Mutating an antibody Fv against a bacterial Novel toxin 17 domain-containing protein

Target, Novel toxin 17 domain-containing protein: MRAAGPGEEFGLPNQGRIRYVPPKGYNPANPLPRGRNGGYVDRFGNEWTVGPSRTEGHPFEWDVQLSRQGREKIGWLSRDNRHVNVDPFGEVTHR

Starting Fv, numbered sequentially along each chain: VH: QITLKESGPTLVKPTQTLTLTCTFSGFSTDTDPIFLSWIRQPPGKALEWLALIINDKLNYNNPSLKSRLTVTKDTSKNQVVLTMTNMDPVDTATYYCARSLGPLIFDYWGQGTLVTVSS VL: DIQMTQSPSSLSTSVGDRVTITCRASQGISKYLAWYQQKPGKAPKLLIYEANKLQSGVASRFSGSGSGTDFTFTISSLQPEDVATYFCQQYRLSPYTFGQGTKLEIK

In silico complex, binder last:
């Protein structure tokens, strides 16, 4: 059984400061859309790829590769204006 | 339609290595990350989370058992394998395979398999 | 590691009674607590997540509350099929840890 929100069964955060939101018009009957690196594409064109945690206390984190639109929204949270790391609860771990 | 089933020996002698297999179905391993955990429960005691594997790449082991645990995934067979070295009678428990939902709550569980460690 | 302490360890009460079980974390876990039901010989079943959210398909007589370190699980009116052991689990910080359980019986 799902709890809430698309992608939660795959560990994508549905709350917190940075959360996964599916593209507008997404049909829940279909798989979530994938980007060039096999990650999940969100409403803003960012690509979410699961990876090892760099933060003690979590077994994994998300590497969010920012699109052009994504950089305009959350690029300020990123050290390189290209990536944001997000823990399982939607909190930024490194910029 | 999501199923998980543990298989392996039910009796192991002290110092031997335990190998358990979790066979799963009802979700794709090719396109989506699979968040699978091994969890054990000694008779009459609390559940203990042992390890998490995500796809065939990422593994997290409980630090209290880290040197004894290996978890691998066989993508061709929809299986996750737990290997636990140097078994001791205190390791007697029911071993479960479980899928994580959201940020790591366990919404689907196998039926469990009791492993007894005895001479 | 975060220790989870449940109380009581066992409870015997009557059909229709209100049941309350508590769970205490050794450090703050915000709302990241789940409750499970386990019947003899069966795997646990998830009932509640995020301290107070009901899992899909779970009866509305089950509820949860709390945040931080102190959490409460409630069955508003005990039914015969609710005889089981109940566990809390924190998932704020790895390794994830479980309470020792509360065995619920009917008088």
């Amino acid at each position: 059984m799902r709890a809430a929100g698309p992608g939660e069964e795959f560990g994508l955060p549905n709350q917190g400061r940075i959360r996964y939101v599916p593209p507008k018009g997404y049909n829940p009957a279909n798989p979530l859309p994938r980007g060039r690196n096999g990650g999940y594409v969100d409403r803003f064109g960012n690509e979410w790829t699961v990876g090892p945690s760099r933060t003690e206390g979590h077994p994994f984190e998300w590497d969010v590769q920012l699109s052009r639109q994504g950089r305009e929204k959350i690029g300020w949270l990123s050290r390189d204006n290209r990536h944001v790391n997000v823990d399982p609860f939607g909190e930024v771990t490194h910029r | 339609q999501i199923t998980l089933k543990e298989s392996g020996p039910t009796l192991v002698k002290p110092t031997q290595t335990l190998t358990l297999t979790c066979t799963f179905s009802g979700f794709s391993t090719d396109t989506d990350p699979i968040f699978l955990s091994w969890i054990r429960q000694p008779p009459g005691k609390a559940l203990e989370w042992l390890a998490l594997i995500i796809n065939d790449k990422l593994n997290y082991n409980n630090p209290s058992l880290k040197s004894r645990l290996t978890v691998t995934k066989d993508t061709s067979k929809n299986q996750v394998v737990l290997t636990m070295t140097n078994m001791d009678p205190v390791d007697t428990a029911t071993y479960y395979c479980a899928r994580s939902l959201g940020p790591l709550i366990f919404d689907y569980w196998g039926q469990g398999t009791l492993v007894t460690v005895s001479s | 590691d975060i220790q989870m302490t449940q109380s009581p360890s066992s409870l015997s009460t009557s059909v229709g009674d209100r049941v309350t079980i508590t769970c205490r974390a050794s450090q703050g876990i915000s709302k990241y607590l789940a409750w499970y039901q386990q019947k003899p010989g069966k795997a646990p079943k998830l009932l509640i997540y995020e301290a107070n959210k009901l899992q899909s398909g779970v009866a509305s007589r089950f509820s949860g509350s709390g945040s931080g370190t102190d959490f409460t699980f409630t069955i508003s009116s005990l039914q015969p099929e609710d005889v089981a052991t109940y566990f809390c689990q924190q998932y704020r910080l790895s390794p994830y840890t479980f309470g020792q359980g509360t065995k619920l019986e009917i008088k």

All structures and binding changes here are computed predictions, not laboratory measurements.

1. True or false: would VL Y32F favor binding relative to the starting design, our first reference? False; predicted binding is about the same. VL Tyr32, in CDR-L1, rests against target Phe89. Phenylalanine keeps that contact and also meets target Gln15, so the hydroxyl appears dispensable. The mutation is not kept.

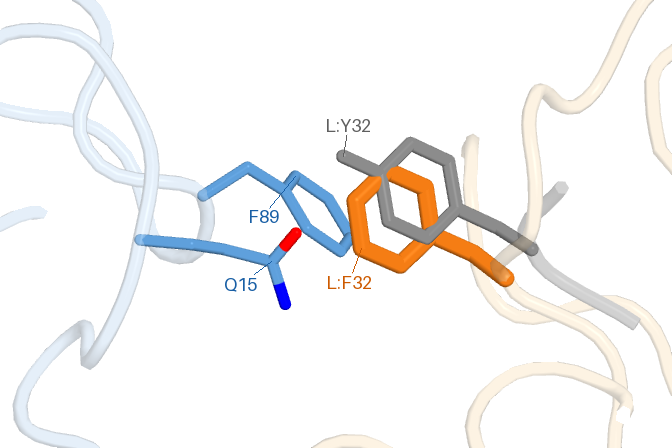
VL Y32F beside target Gln15 and Phe89, with the old side chain gray, the new one orange and target residues blue. Only one of the repeated predictions is pictured each time, with dashes for its possible hydrogen bonds; some don't hold up in repeat predictions, and the text doesn't count them.

2. How does the VH S100N variant bind compared with the reference? It is predicted to bind about equally, and the reference stands. Serine and asparagine at this CDR-H3 position both only graze target Glu9. Elsewhere, VH Trp49 and Asn59 gain contacts with target Pro59 while VH Leu58 and Tyr60 lose packing, apparently an even trade.

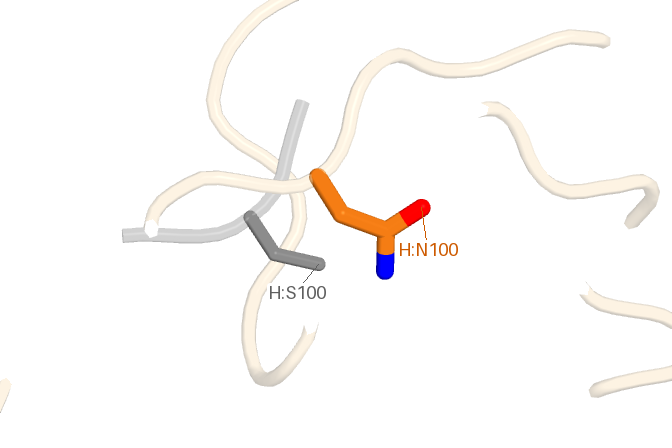
VH S100N, with no target residue near enough to be drawn.

3. What is the predicted effect on binding of VH L101I and L104F with VL K53R? Neutral. In CDR-H3, VH Ile101 lies against target Glu8 and Glu9 as leucine does, while VH Phe104 exchanges target Pro59 for Pro88 and Phe89. In CDR-L2, VL Arg53 replaces an unengaged lysine and hydrogen-bonds to the backbone of target Arg2 and Ala3. These new contacts bring no net gain, so the reference stays.

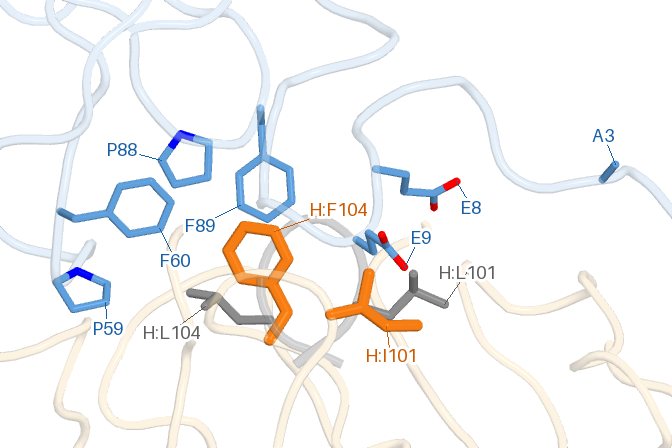
VH L101I and L104F among target Glu8, Glu9, Pro59, Pro88 and Phe89.

4. True or false: would VH R99Y with VL S56I favor binding? False; modelled binding is essentially unaffected. VH position 99, in CDR-H3, only brushes target Glu9 with either side chain. In CDR-L2, VL position 56 shifts from target Met1 to Ala3, and VH Asp107 gains a salt bridge to target Arg2. These contacts with the target's N-terminus seem to count for little, and neither mutation is kept.

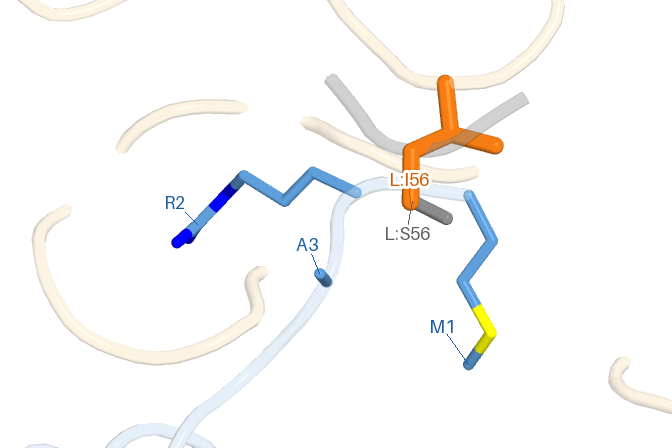
VL S56I beside target Met1, Arg2 and Ala3.

5. How does the VL S94A variant bind compared with the reference? It is predicted to bind more tightly. VL Ser94, in CDR-L3, hydrogen-bonds to the backbone of target Gly57 through both its backbone and its hydroxyl. Alanine keeps the backbone bond and nestles against target Gly57 and Pro59. A small nonpolar group probably suits the proline ring better than a hydroxyl, which is costly to strip of water. This design becomes the reference.

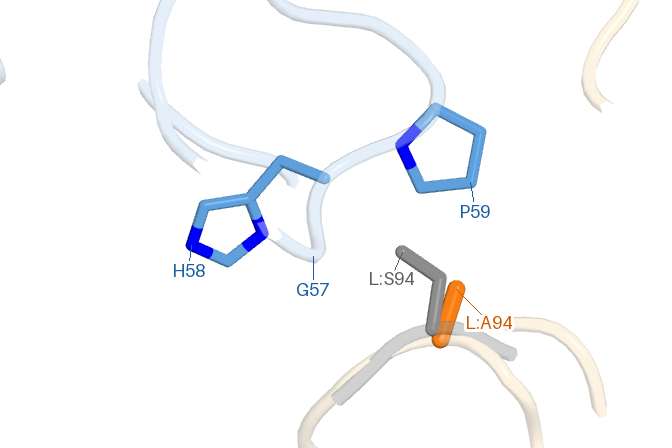
VL S94A beside target Gly57, His58 and Pro59.

6. What is the predicted effect of VH I34L and N55D with VL Y96F? Negative. Neither VH position, in CDR-H1 and CDR-H2 respectively, touches the target consistently before or after. In CDR-L3, VL Phe96 meets target Pro59 as tyrosine does, but VL Ala94 loses its packing on that proline. The loss may contribute, though the contacts single out no mutation. The reference is retained.

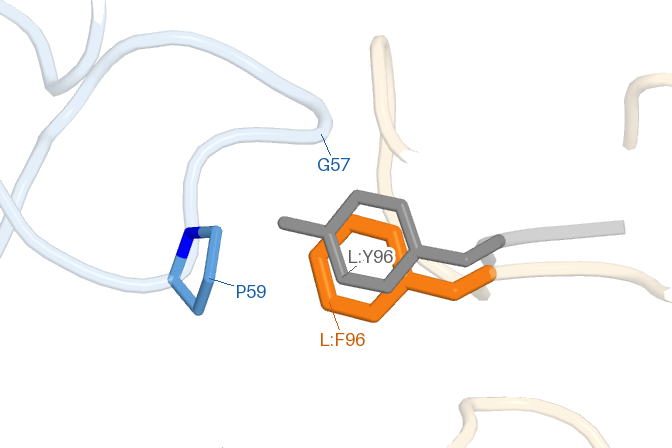
VL Y96F beside target Gly57 and Pro59.

7. True or false: would VL K53R alone favor binding? False; binding is expected to stay about the same. The lysine has no lasting target partner, whereas arginine forms a salt bridge with target Glu8. Such pairs often gain little because both charges are already comfortable in water, which may be the case here. The lysine stays.

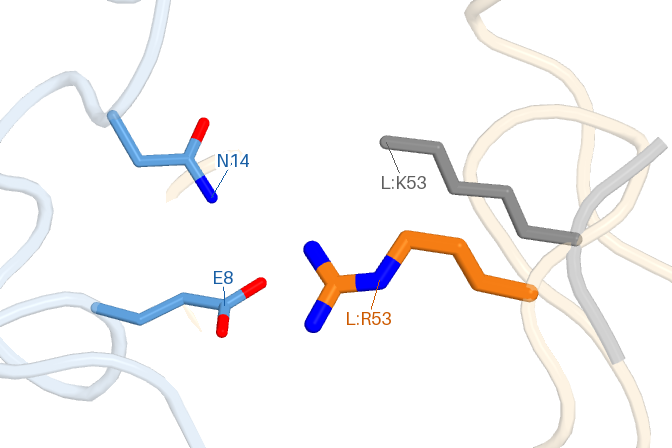
VL K53R near target Glu8 and Asn14.

8. How does the design with VH L101I and VL Y49A compare with the reference? It is predicted to bind more tightly, and both mutations are carried forward. VH Ile101 touches target Glu9 just as leucine does. VL Tyr49, in the framework, only skims target Arg2, and alanine makes no stable contact. The contacts do not explain the gain. L101I also appears in the neutral design 3, but neither mutation is tested alone.

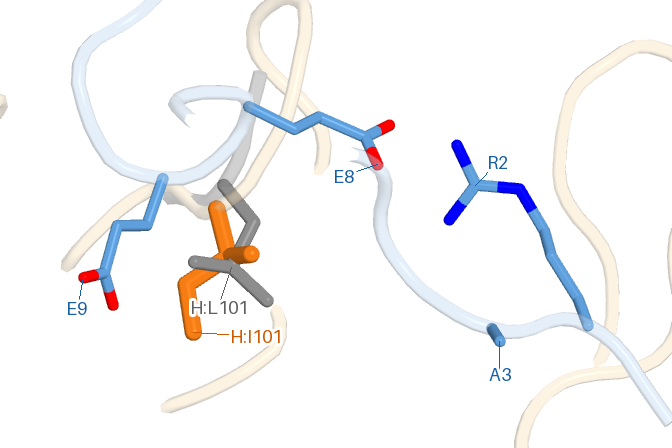
VH L101I with target Arg2, Ala3, Glu8 and Glu9.

9. What is the predicted effect of VH I105A? Neutral. This CDR-H3 isoleucine has only a glancing contact with target Arg2, which alanine gives up. Nearby, VH Pro103 gains packing against target Phe60 and Pro88, while VH Leu104 leaves Phe60 and VH Gly102 loses its backbone bond to target Glu8. The loop seems to adjust at little cost, and the reference is unchanged.

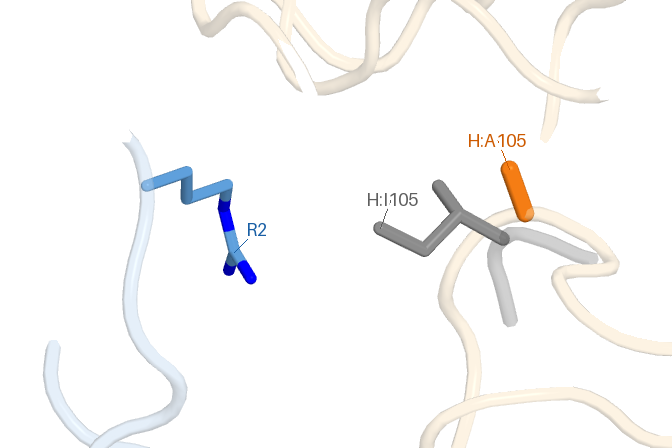
VH I105A beside target Arg2.

10. True or false: would VH D32R favor binding? False; it is predicted to disfavor binding. VH Asp32, in CDR-H1, lies against target Phe10, forms a salt bridge with target Arg34 and hydrogen-bonds to target Tyr40. Arginine keeps the Phe10 contact and pairs with target Glu9, but both original polar links vanish, as does the bond from the VH Thr31 backbone to Arg34. One new salt bridge apparently cannot replace that network, so aspartate stays.

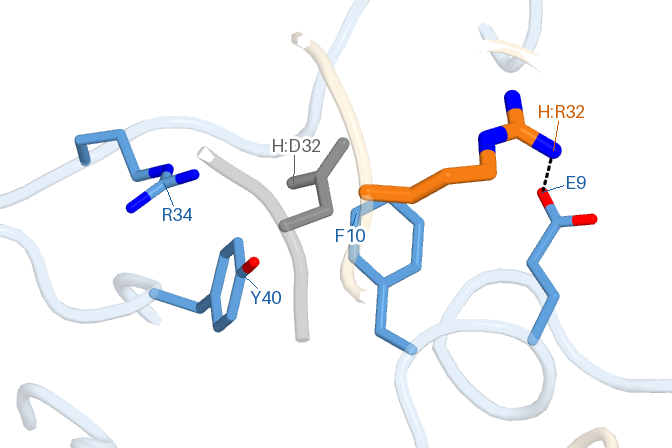
VH D32R among target Glu9, Phe10, Arg34 and Tyr40.

11. How does the design with VH N55T, VH L104F and VL Y96F bind compared with the reference? It is predicted to bind more tightly, and it becomes the reference. VH Leu104 touches only target Phe60, whereas phenylalanine spans target Pro59, Phe60, Pro88 and Phe89. VH Thr55 just reaches target Val50, where asparagine has no regular contact, and VL position 96 stays on Pro59. Fuller coverage of the hydrophobic patch is a plausible cause, but it is not isolated, and L104F is also part of the neutral design 3.

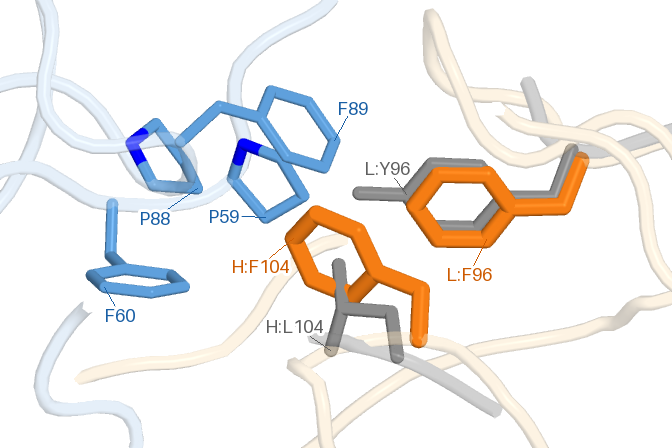
VH L104F and VL Y96F with target Pro59, Phe60, Pro88 and Phe89.

12. What is the predicted effect of VH D32Y with VL Y32M? Negative. VL Met32 preserves the contact with target Phe89. VH Tyr32 settles against target Tyr40, Thr49 and Val50 and makes new hydrogen bonds, but target Arg34 loses both its salt bridge and its bonds to VH Thr31. As in design 10, releasing Arg34 is a likely cost, although the methionine may share the blame. Neither mutation is kept.

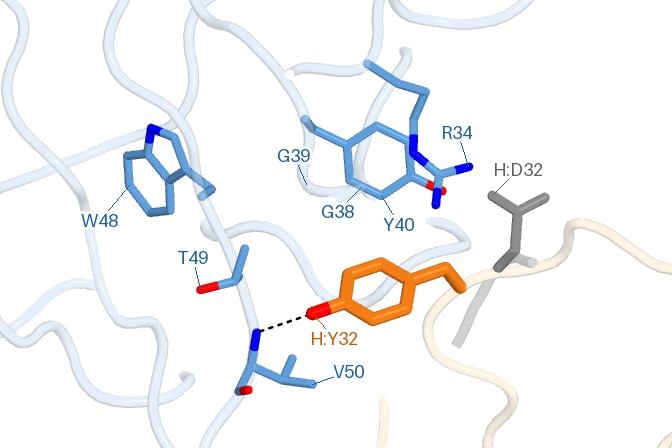
VH D32Y among target Arg34, Tyr40, Thr49 and Val50.

13. True or false: would VH D32Y, P33V and F35T together favor binding? False; predicted binding is far weaker, and the reference stands. The tyrosine finds new packing, but the polar links to target Arg34 disappear again. VH Pro33 normally fits against target Phe10, Tyr40 and Val50, and VH Phe35 against target Phe10, Gly11 and Phe60, whereas valine and threonine hardly reach the target. Losing both the polar and the nonpolar hold of CDR-H1 probably explains the large drop.

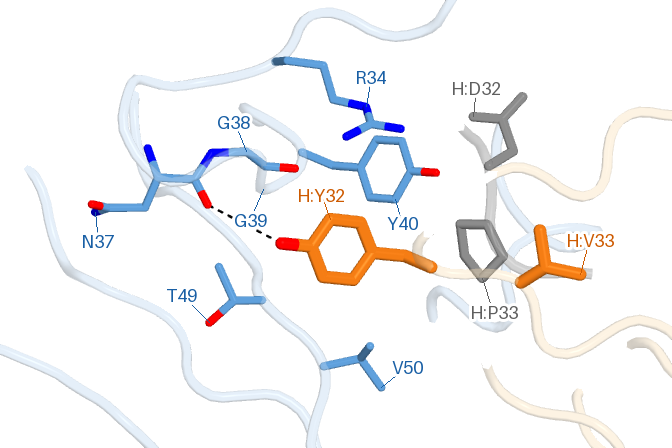
VH D32Y and P33V near target Arg34, Gly38, Tyr40 and Val50, with the old binder superimposed on the new pose.

14. How does the design with VH F35M, VH Y60S and VL Y32F compare with the reference? It is modelled to bind about as well and is not adopted. VH Met35 retains the ring's contacts with target Phe10, Gly11 and Phe60, suggesting that hydrophobic bulk can suffice. In CDR-H2, VH Ser60 keeps target Pro59 but loses His58. VL Phe32 again holds target Phe89 and adds Gln15.

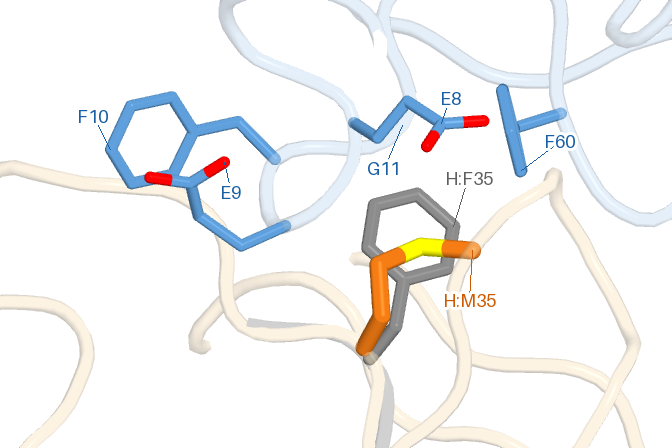
VH F35M beside target Phe10, Gly11 and Phe60.

15. What is the predicted effect of VH T29S, Y60D and D107A? Neutral. VH positions 29, in CDR-H1, and 107, in CDR-H3, have no persistent target contact before or after. VH Asp60, like serine, keeps target Pro59 and gives up His58, so the tyrosine ring seems unnecessary. The reference remains.

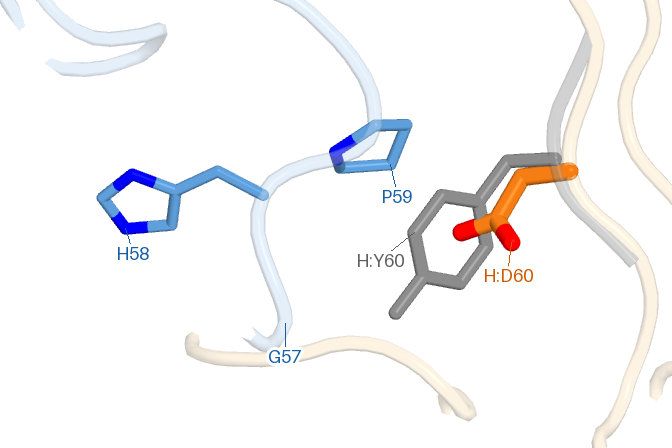
VH Y60D beside target Gly57, His58 and Pro59.

16. True or false: would VH T31Y, P33L and Y60D favor binding? False; they are predicted to weaken it. VH Tyr31 trades threonine's hydrogen bonds with target Arg34 for packing against target Phe10. VH Leu33 keeps proline's partners, but VH Asp32 loses its contacts with target Phe10 and Tyr40. VH Asp60 again touches only target Pro59, a change tolerated in design 15, so the disturbance in CDR-H1 is the likelier cause. None of these mutations is kept.

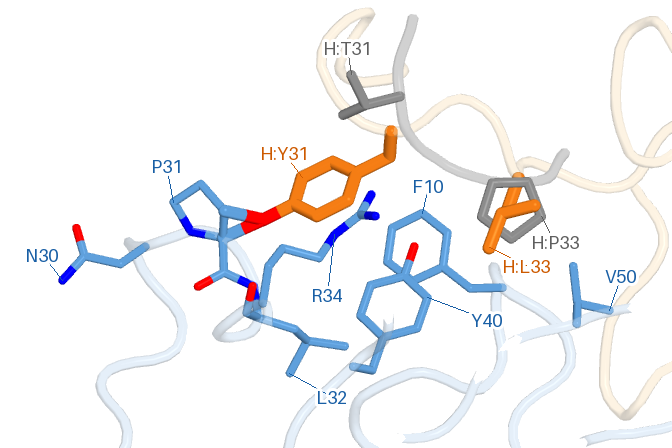
VH T31Y and P33L among target Phe10, Arg34, Tyr40 and Val50.

The best overall is design 11, predicted to bind far better than the starting Fv, with a confidently modelled interface. It carries VH N55T, L101I and L104F, and VL Y49A, S94A and Y96F.

Final Fv: VH: QITLKESGPTLVKPTQTLTLTCTFSGFSTDTDPIFLSWIRQPPGKALEWLALIITDKLNYNNPSLKSRLTVTKDTSKNQVVLTMTNMDPVDTATYYCARSIGPFIFDYWGQGTLVTVSS VL: DIQMTQSPSSLSTSVGDRVTITCRASQGISKYLAWYQQKPGKAPKLLIAEANKLQSGVASRFSGSGSGTDFTFTISSLQPEDVATYFCQQYRLAPFTFGQGTKLEIK

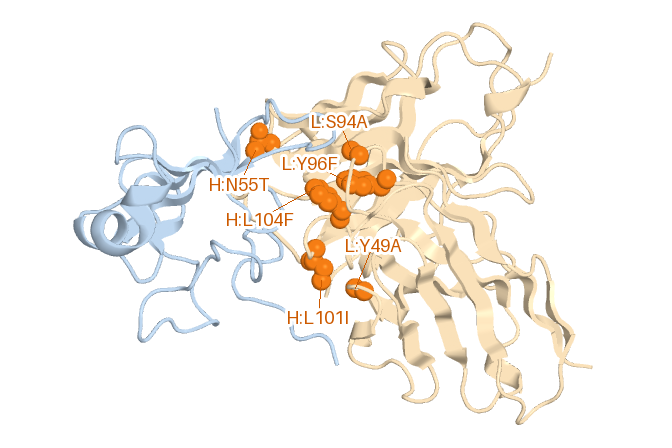
The final complex, with the target pale blue, the binder pale orange and side chains that differ from the start as orange spheres.

Against this target, the predictions favor an intact CDR-H1. VH Thr31 and the acidic VH Asp32 hold target Arg34, and the aspartate also bonds to target Tyr40. VH Pro33 and a bulky hydrophobic residue at VH 35, phenylalanine or apparently methionine, cover target Phe10 and its surroundings.

They also favor nonpolar side chains over target Pro59, Phe60, Pro88 and Phe89. Alanine at VL 94, with its backbone bonded to target Gly57, is the only gain traced to a single mutation. Phenylalanine at VH 104 and VL 96, isoleucine at VH 101 and alanine at VL 49 are supported only in combination. VH 60 and 105 tolerate smaller residues, and VL 32 can do without its hydroxyl.

The changes to avoid are a positive or bulky residue at VH 32 and combinations that loosen the CDR-H1 bonds to target Arg34 or strip away the adjacent packing. Extra salt bridges to target Arg2 or Glu8 do not in themselves promise better predicted binding.